# Nanobody design against a Lagenidium giganteum chromo domain

A tryptophan on one of the target's strands, accompanied by tyrosines from nearby loops, gave this site an aromatic character. The target was a chromo domain-containing protein from Lagenidium giganteum, possibly just one domain of it, and the binder was a 123-residue nanobody. All structures and binding outcomes described here were computed, and none came from an experiment.

Target sequence: MRAPPPVLDRDGNPHYHVEAIVDARWKKGDLELQVKWLGYLTSQNTWESAEALRRDCPDVVRACEADHPRWFARA

Starting nanobody: QVQLVETGGGLVQAGGSLRLSCVASGGTSRIVALGWFRQAPGKERDFVAGIIISDGKTYYQDSVKGRFTISRDNAKNTVYLQMNSLKPEDTAVYYCKAHAPESENSPLLYAVWGRGTLVTVSS

The two are predicted to dock like this:
């Protein structure tokens, strides 16, 4: 399946669609989440700031937090 | 590297119309989104209108809906902003913005800005 077109948010920034959040890491006190992008290969996953993802994709992060609460606990 | 050049700005009376053009060059087949932004003196740069290249879907800030229209020509390298029923609060420098992938087939995008074109709407 090809990636669907991105959508523009209220600030005019395009966003592709998050398929899943598949990993987490803490980097110098900042939580990063590994994103699988809908229609892109797993080899193209990227590490994104959890704070940025909460702003842009709050429902996806909330679901991830429910499924993996230990990822969001500070180390 | 994508480059953008805006033209069409100027002085116009309230109630008037103006058409802005943005010509894109350099790797334009990779552009996924084009848009118009504006910055009034002392304010932040705000979104005005945008278009997703692959499906042609258009987006507008609420304050300009029904007055402004974003469109592309058949060459796909030029985007327009038709501005009708202009108001003094539309006075701003208008910027064109393009988004393109950071690398081939990447889900990550980078942005390129034009230099801007001034639109002044007098009462």
């Amino acid at each position: 399946m090809r990636a669907p077109p991105p959508v523009l948010d209220r600030d005019g920034n395009p966003h592709y669609h998050v398929e899943a959040i598949v990993d987490a890491r803490w980097k110098k006190g900042d939580l990063e989440l590994q994103v699988k992008w809908l229609g892109y290969l797993t080899s193209q996953n990227t590490w994104e700031s959890a704070e940025a993802l909460r702003r842009d994709c709050p429902d996806v992060v909330r679901a991830c937090e429910a499924d993996h609460p230990r990822w969001f606990a500070r180390a | 590297q994508v480059q953008l050049v805006e033209t069409g700005g100027g002085l116009v009376q309230a109630g008037g119309s103006l058409r802005l053009s943005c010509v894109a060059s350099g790797g334009t087949s990779r552009i996924v989104a084009l848009g118009w932004f504006r910055q009034a003196p002392g304010k932040e740069r705000d979104f005005v209108a945008g278009i997703i290249i692959s499906d042609g879907k258009t987006y507008y800030q609420d304050s300009v809906k029904g007055r402004f229209t974003i469109s592309r020509d058949n060459a796909k390298n030029t985007v327009y902003l038709q501005m009708n029923s202009l108001k003094p609060e539309d006075t701003a420098v208008y910027y064109c913005k393009a988004h393109a992938p950071e690398s081939e087939n990447s889900p990550l995008l980078y942005a390129v800005w034009g230099r801007g074109t001034l639109v002044t709407v007098s009462s």

Residues are numbered sequentially along each chain, not by an antibody convention. Initially, the binder's CDR2 and framework covered the target's N-terminal stretch from Pro5 to Gly12, while CDR3 reached from target Asn13 and Pro14 to Trp37, Tyr40 and Thr46. Each variant was built on and compared with the template, meaning the best design up to that point. All mutations were in the binder.

## 1. V32W/A33I/I52M/Y59M

V32W/A33I/I52M/Y59M scored far below the template. Binder Val32 had grazed target Tyr16 and Ala33 had rested on target Pro14, while in CDR2, Ile52 and Tyr59 had covered target Pro6, Val7 and Leu8. The variant had no reliable pose. Larger CDR1 side chains may have crowded the interface, but no mutation could be blamed individually.

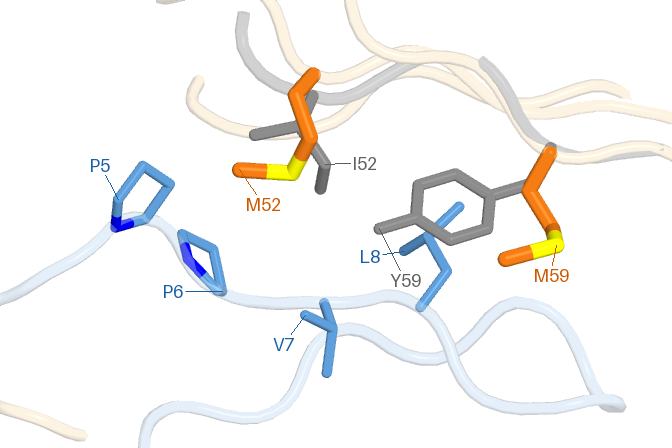
I52M and Y59M are laid onto the earlier pose near target Pro5 to Leu8, with old side chains gray, new ones orange and target residues blue. Throughout, dashed lines are the polar contacts of just the one model drawn; the text counts only contacts that most of the models share.

## 2. I51Q/D55R/K97R/S106K

With I51Q/D55R/K97R/S106K, the design fell far below the template. Binder Lys97 had hydrogen-bonded to target Asn13, and Asp55 had lain against target Pro5. Binder Ile51 had only brushed target Leu8, as had Ser106 at target Tyr40 and Gln44. The added positive charge and bulk may have fitted poorly, though no dependable complex emerged to show it.

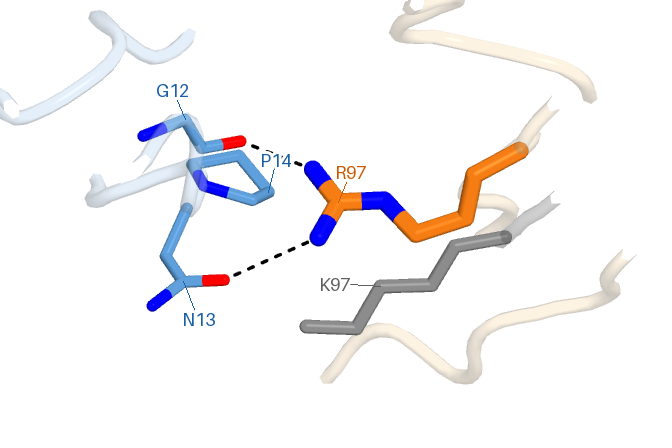
K97R is shown beside target Gly12, Asn13 and Pro14.

## 3. I53W/H99F/P107F/L109M

I53W/H99F/P107F/L109M scored above the template and replaced it. In CDR3, Pro107 had lain on target Trp37, Tyr40 and Gln44. Phe107 kept Trp37 and Tyr40, exchanged Gln44 for target Tyr16 and Thr46, and formed a backbone hydrogen bond to target Glu48. Chromo domains often cradle a methylated lysine among aromatic rings, and a phenyl ring plausibly suited such surroundings.

Binder Phe99 added target Asn13 to the Pro14 contact made by histidine. Binder Met109 lay on target Pro14 and Tyr16 as leucine had, and position 53 in CDR2 had no lasting contact before or after.

The contacts around them also changed. Hydrogen bonds from binder Lys97 to target Asn13 and from binder Asn105 to target Gln44 disappeared, and binder Leu108 left target Thr46. Binder Ser106 gained a hydrogen bond to target Glu48, Glu102 a salt bridge to target Arg55, and Val32 a contact with target Pro6. This variant alone could not apportion the credit.

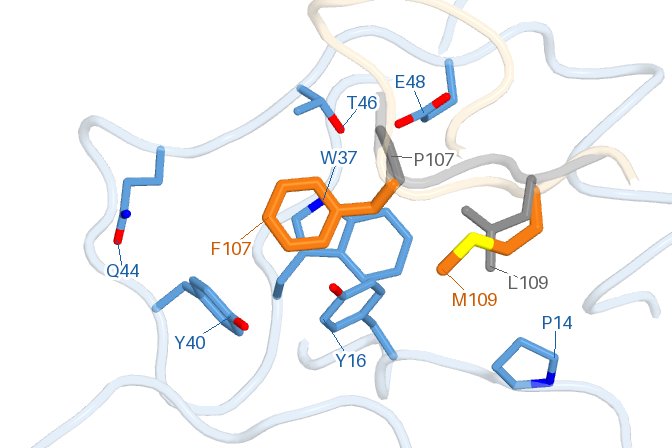
P107F and L109M are shown with the old binder laid onto the new pose, near target Pro14, Tyr16, Trp37, Tyr40 and Glu48.

## 4. S29F

S29F scored about level with the template and was not kept. Neither serine nor phenylalanine at this CDR1 position stayed in touch with the target, so the added ring apparently had nothing to bury itself against.

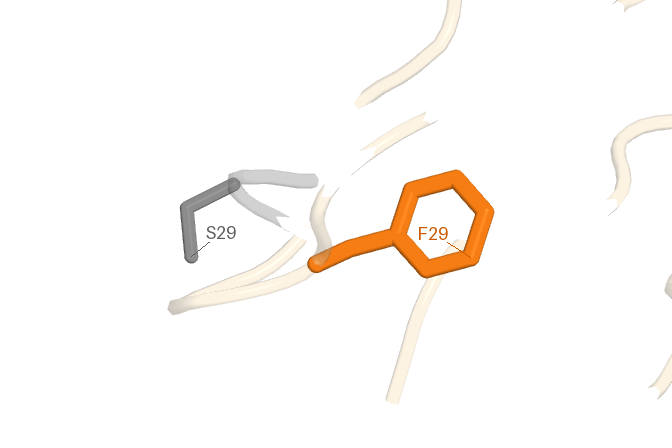
S29F is shown with no target residue close enough to draw.

## 5. K57R/N105T/F107R/M109Q

The combination K57R/N105T/F107R/M109Q scored far below the template. Binder Lys57 had no regular partner, Asn105 had skimmed target Thr46 to Glu48, and Met109 had covered target Pro14 and Tyr16. Binder Phe107 had occupied the aromatic cluster around target Trp37. Arginine can stack against aromatic rings, yet this variant could not be placed with confidence. Losing the phenyl ring was a plausible cause, though not an isolated one.

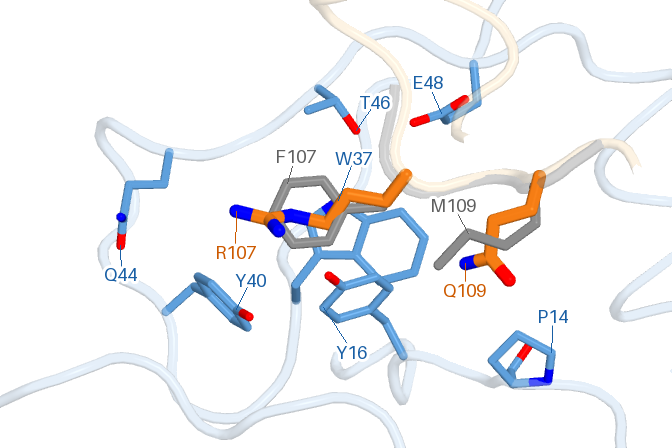
F107R and M109Q are shown near target Pro14, Tyr16, Trp37, Tyr40 and Glu48.

## 6. A100L

A100L scored above the template and was carried forward. Neither residue at this CDR3 position made a persistent target contact, and the only change at the interface was that binder Val32 left target Pro6. The contacts did not explain the gain. Leucine may have supported the shape of the loop.

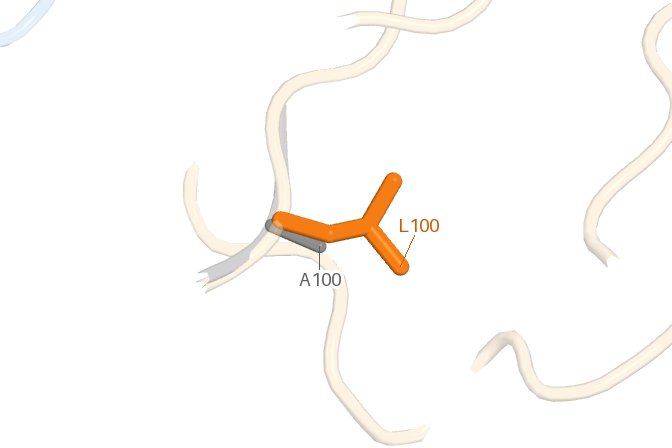
A100L is shown without target residues, none being near enough to draw.

## 7. F99V

F99V put the design far below the template. Binder Phe99 had lain across target Asn13 and Pro14, and with valine there was no trustworthy pose. Flat rings pack well against proline, whereas valine is short and branches close to the backbone. Since the original histidine had also reached Pro14, the result suggested a need for a ring's reach and shape, beyond hydrophobicity alone.

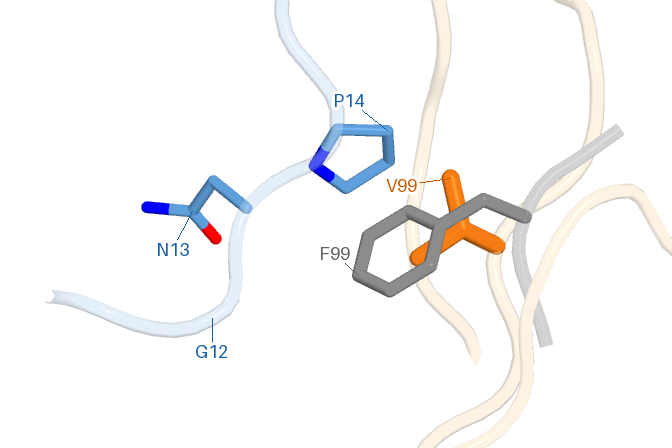
F99V is shown next to target Gly12, Asn13 and Pro14.

## 8. M109Q

M109Q scored much the same as the template, which stayed in place. Methionine had touched target Pro14 and Tyr16. Glutamine held only Pro14, which binder Val32 now also reached. A polar side chain of similar length thus seemed acceptable, making this mutation an unlikely sole cause of the drop in variant 5.

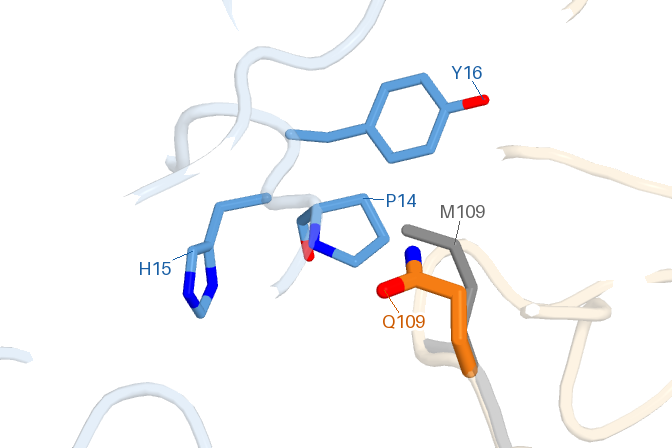
M109Q is shown alongside target Pro14, His15 and Tyr16.

## 9. M109L

Restoring the original leucine with M109L left the design about even with the template, so methionine stayed. Both side chains lay against target Pro14 and Tyr16, and binder Val32 regained target Pro6. These similarly sized hydrophobic residues appeared interchangeable, which suggested that L109M had contributed little to variant 3.

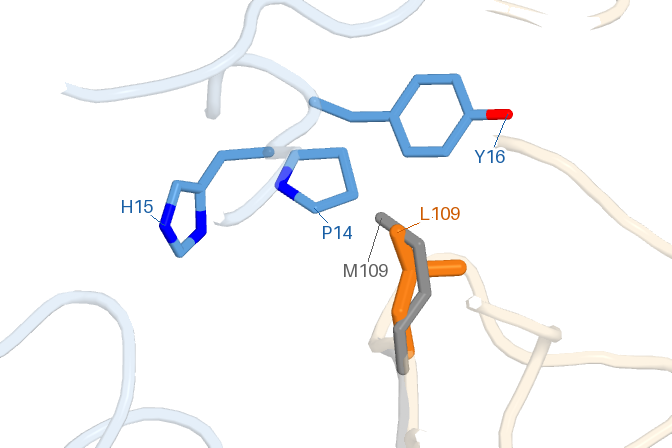
M109L is shown beside target Pro14, His15 and Tyr16.

## 10. Y59L

Y59L scored on a par with the template and was not adopted. In CDR2, tyrosine had covered target Val7 and Leu8, while leucine reached only Leu8. In the binder framework, Phe37 lost target Gly12 and Phe47 lost target Leu8, although CDR1 Val32 picked up target Pro6. This part of the interface seemed to tolerate somewhat lighter hydrophobic packing.

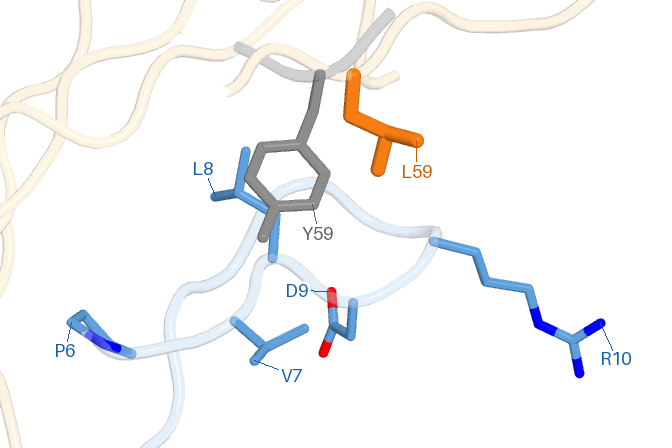
Y59L is shown near the target stretch from Pro6 to Arg10.

## 11. I52M/F99I/N105Y/F107Q

I52M/F99I/N105Y/F107Q came in far below the template. Binder Ile52 had rested on target Pro6 and Leu8, and Asn105 had been at the fringe near target Trp47. The variant also removed the rings that had met target Pro14 and Trp37, and it yielded no credible pose. Isoleucine at 99 branches like the valine of variant 7 and might have been damaging enough alone, but the effects could not be separated.

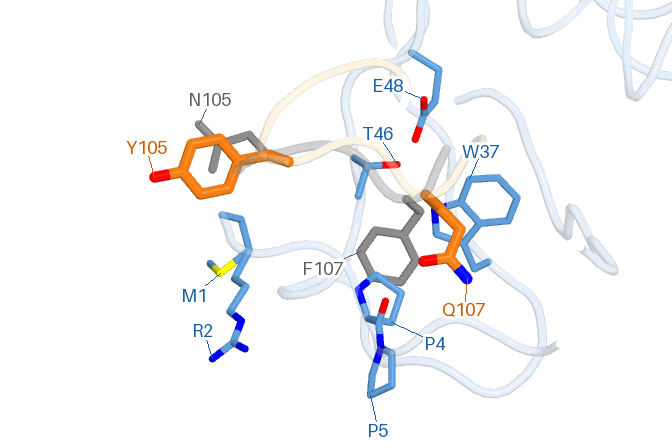
F107Q and N105Y are shown with target Trp37, Thr46, Glu48 and residues near the target's N-terminus.

## 12. L108K

L108K scored below the template. By this stage, CDR3 Leu108 lay against target Glu48 and the helix residues Ala52 and Leu53. Lysine merely grazed Glu48 and formed no salt bridge, despite their opposite charges. The hydrogen bonds from binder Ser106 and Phe107 to Glu48 vanished, and binder Phe99 lost target Asn13, while binder Ile52 gained target Val7. Leucine's nonpolar packing probably helped hold the neighboring loop residues in place.

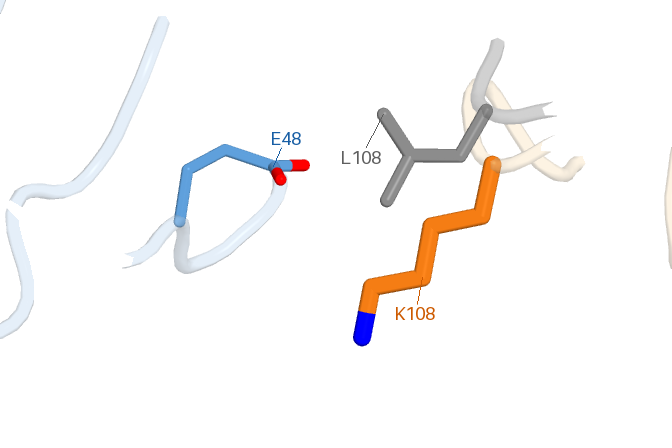
L108K is shown near target Glu48, with the old binder laid onto the new pose.

## 13. F107P

The reversion F107P scored far below the template. Proline returned to target Trp37, Tyr40 and Gln44, giving up Tyr16, Thr46 and the backbone hydrogen bond to Glu48. Binder Ser106 and Leu108 also lost target Glu48, and Phe99 lost target Asn13. Earlier contacts reappeared: binder Asn105 bonded to target Gln44, Leu108 touched target Thr46, and Val32 touched target Pro6.

This single mutation showed that the newer CDR3 arrangement depended on position 107. Proline offers less surface, restricts the backbone and has no amide hydrogen to donate, any of which could have weakened predicted binding.

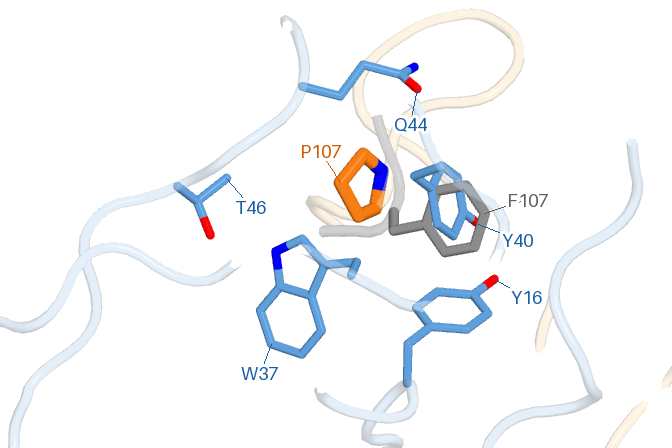
F107P is shown among target Tyr16, Trp37, Tyr40, Gln44 and Thr46, with the old binder laid onto the new pose.

## 14. E102L

E102L scored above the template and took its place. The salt bridge seen in variant 3 had already faded, leaving CDR3 Glu102 only glancing contact with target Ala52 and Arg55. Leucine just brushed Ala52, and binder Val32 recovered target Pro6. Removing a poorly paired charge may have helped, but these marginal contacts gave no firm explanation.

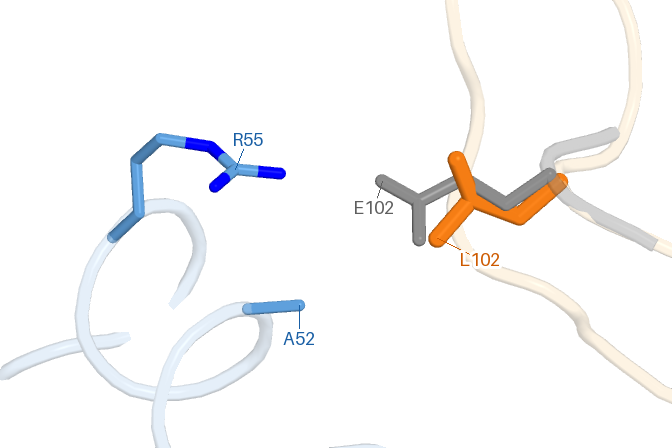
E102L is shown near target Ala52 and Arg55.

## 15. V32P/Y59P/K97Y/N105Y

For V32P/Y59P/K97Y/N105Y, the result was far below the template. Binder Val32 and Tyr59 had covered target Pro6, Val7 and Leu8, while Lys97 had lightly touched target Asn13, and Asn105 the strand around target Trp47. No convincing pose remained. The prolines could have distorted the binder's backbone, or the tyrosines could have crowded the interface.

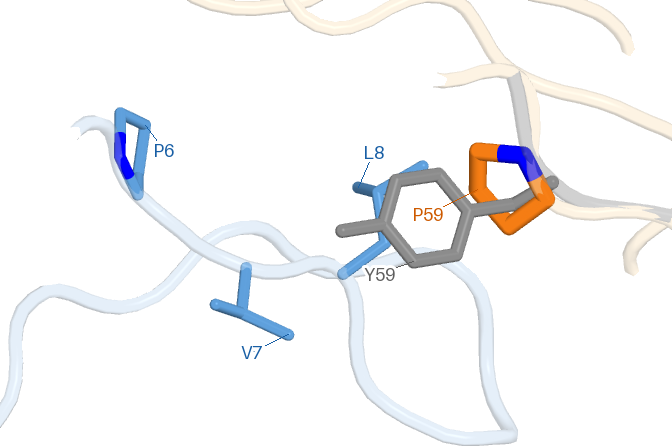
Y59P is laid onto the earlier pose beside target Pro6, Val7 and Leu8.

## 16. D55N

D55N scored neither clearly above nor below the template and was set aside. Asparagine lay on target Pro5 just as aspartate had. The two are nearly the same shape, so this CDR2 contact apparently did not depend on a negative charge.

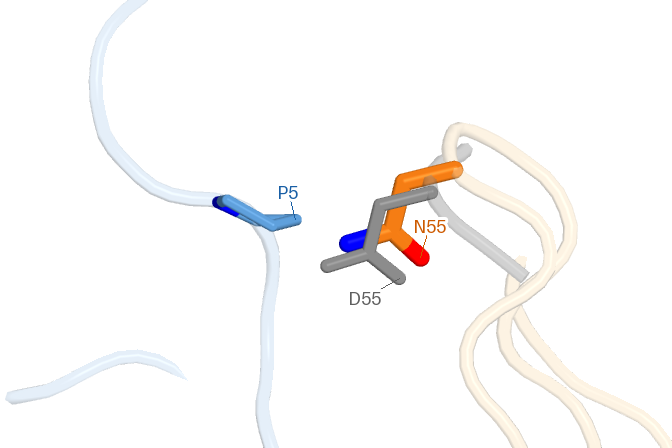
D55N is shown next to target Pro5.

## 17. V32Y/D55L/F99E/F107L

V32Y/D55L/F99E/F107L landed far below the template. Binder Val32 and Asp55 had met target Pro6 and Pro5 respectively, Phe99 had covered target Pro14, and Phe107 had sat against target Trp37 and its neighbors. The variant could not be positioned reliably. That agreed with the importance of both phenylalanines, but did not reveal whether leucine alone could serve at 107.

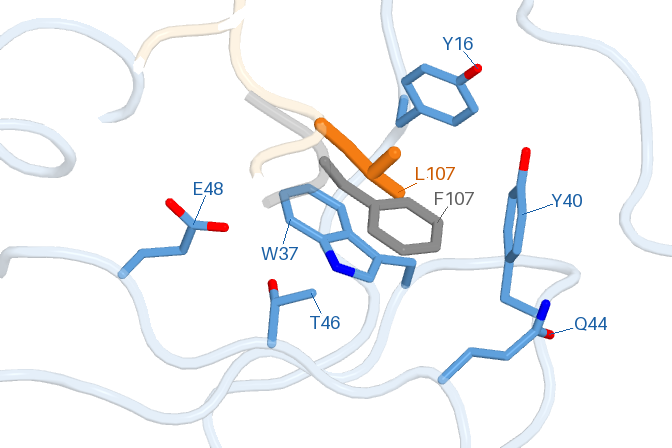
F107L is shown among target Tyr16, Trp37, Tyr40, Thr46 and Glu48.

## 18. A111P

A111P roughly matched the template and was not retained. This CDR3 position had no sustained target contact with either residue, and the loop seemed to accept proline's backbone restraint without benefiting from it.

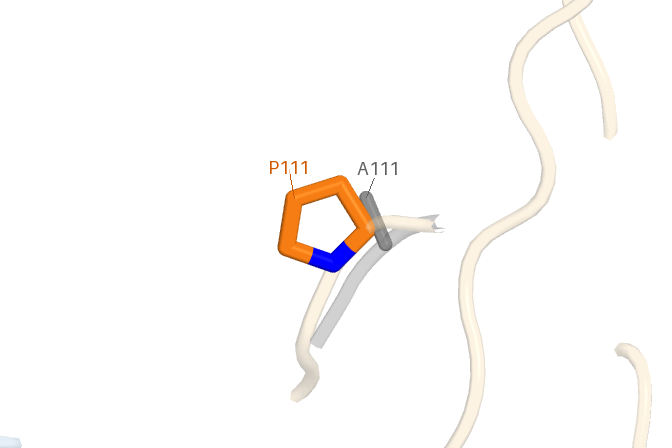
A111P is shown with no target residue within drawing range.

## 19. M109Y

M109Y scored below the template and was dropped. Methionine had lain on target Pro14 and Tyr16. Tyrosine kept Pro14, lost Tyr16, and added target Asn13 and a backbone hydrogen bond to target Arg55, while binder Val32 left target Pro6. Glutamine had also lost Tyr16 without a penalty, so the bulk of the rigid ring was the likelier problem.

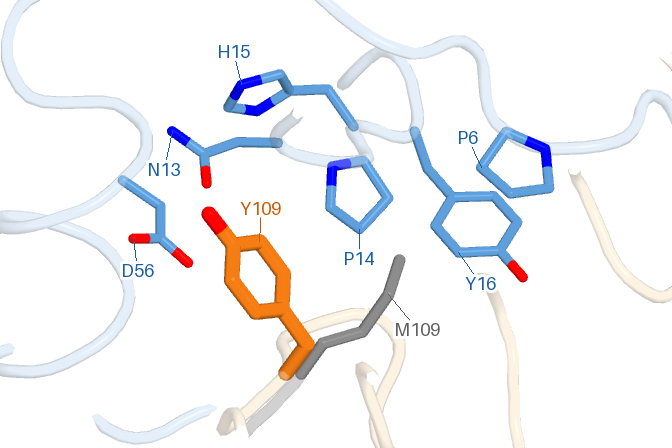
M109Y is shown near target Pro6, Asn13, Pro14, Tyr16 and Asp56.

## The resulting design

The best design was variant 14, carrying I53W/H99F/A100L/E102L/P107F/L109M. It scored far above the starting nanobody, and its interface was predicted with confidence.

Final sequence: QVQLVETGGGLVQAGGSLRLSCVASGGTSRIVALGWFRQAPGKERDFVAGIIWSDGKTYYQDSVKGRFTISRDNAKNTVYLQMNSLKPEDTAVYYCKAFLPLSENSFLMYAVWGRGTLVTVSS

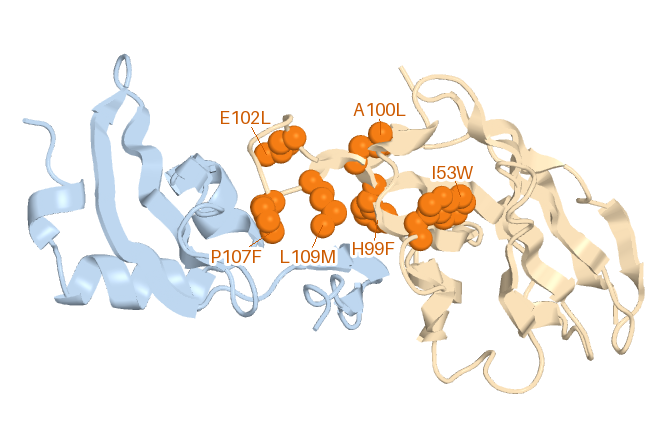
The whole final complex is shown with the target pale blue, the binder pale orange and side chains that differ from the start as orange spheres.

## What this target wants from a binder

The predictions favored an interface carried by CDR3. They called for phenylalanine at binder position 107, set among target Tyr16, Trp37, Tyr40 and Thr46, and for an aromatic ring at 99 over target Asn13 and Pro14. Nonpolar Leu108 suited target Ala52 and Leu53, and appeared to support the hydrogen bonds from binder Ser106 and the Phe107 backbone to target Glu48. Position 109 accepted methionine, leucine or glutamine against target Pro14. Leucines at 100 and 102 were also favored, for reasons the contacts left unclear.

Binder Val32, Ala33, Phe37, Phe47, Ile52, Asp55 and Tyr59 covered the target's N-terminal stretch, mostly with nonpolar surface. Leucine at 59 and asparagine at 55 were tolerated but brought no gain.

The predictions argued most directly against valine at 99 and proline at 107, and less strongly against lysine at 108 and tyrosine at 109. Every variant that replaced Phe99 or Phe107 scored far below its template, so those rings were the features most worth preserving.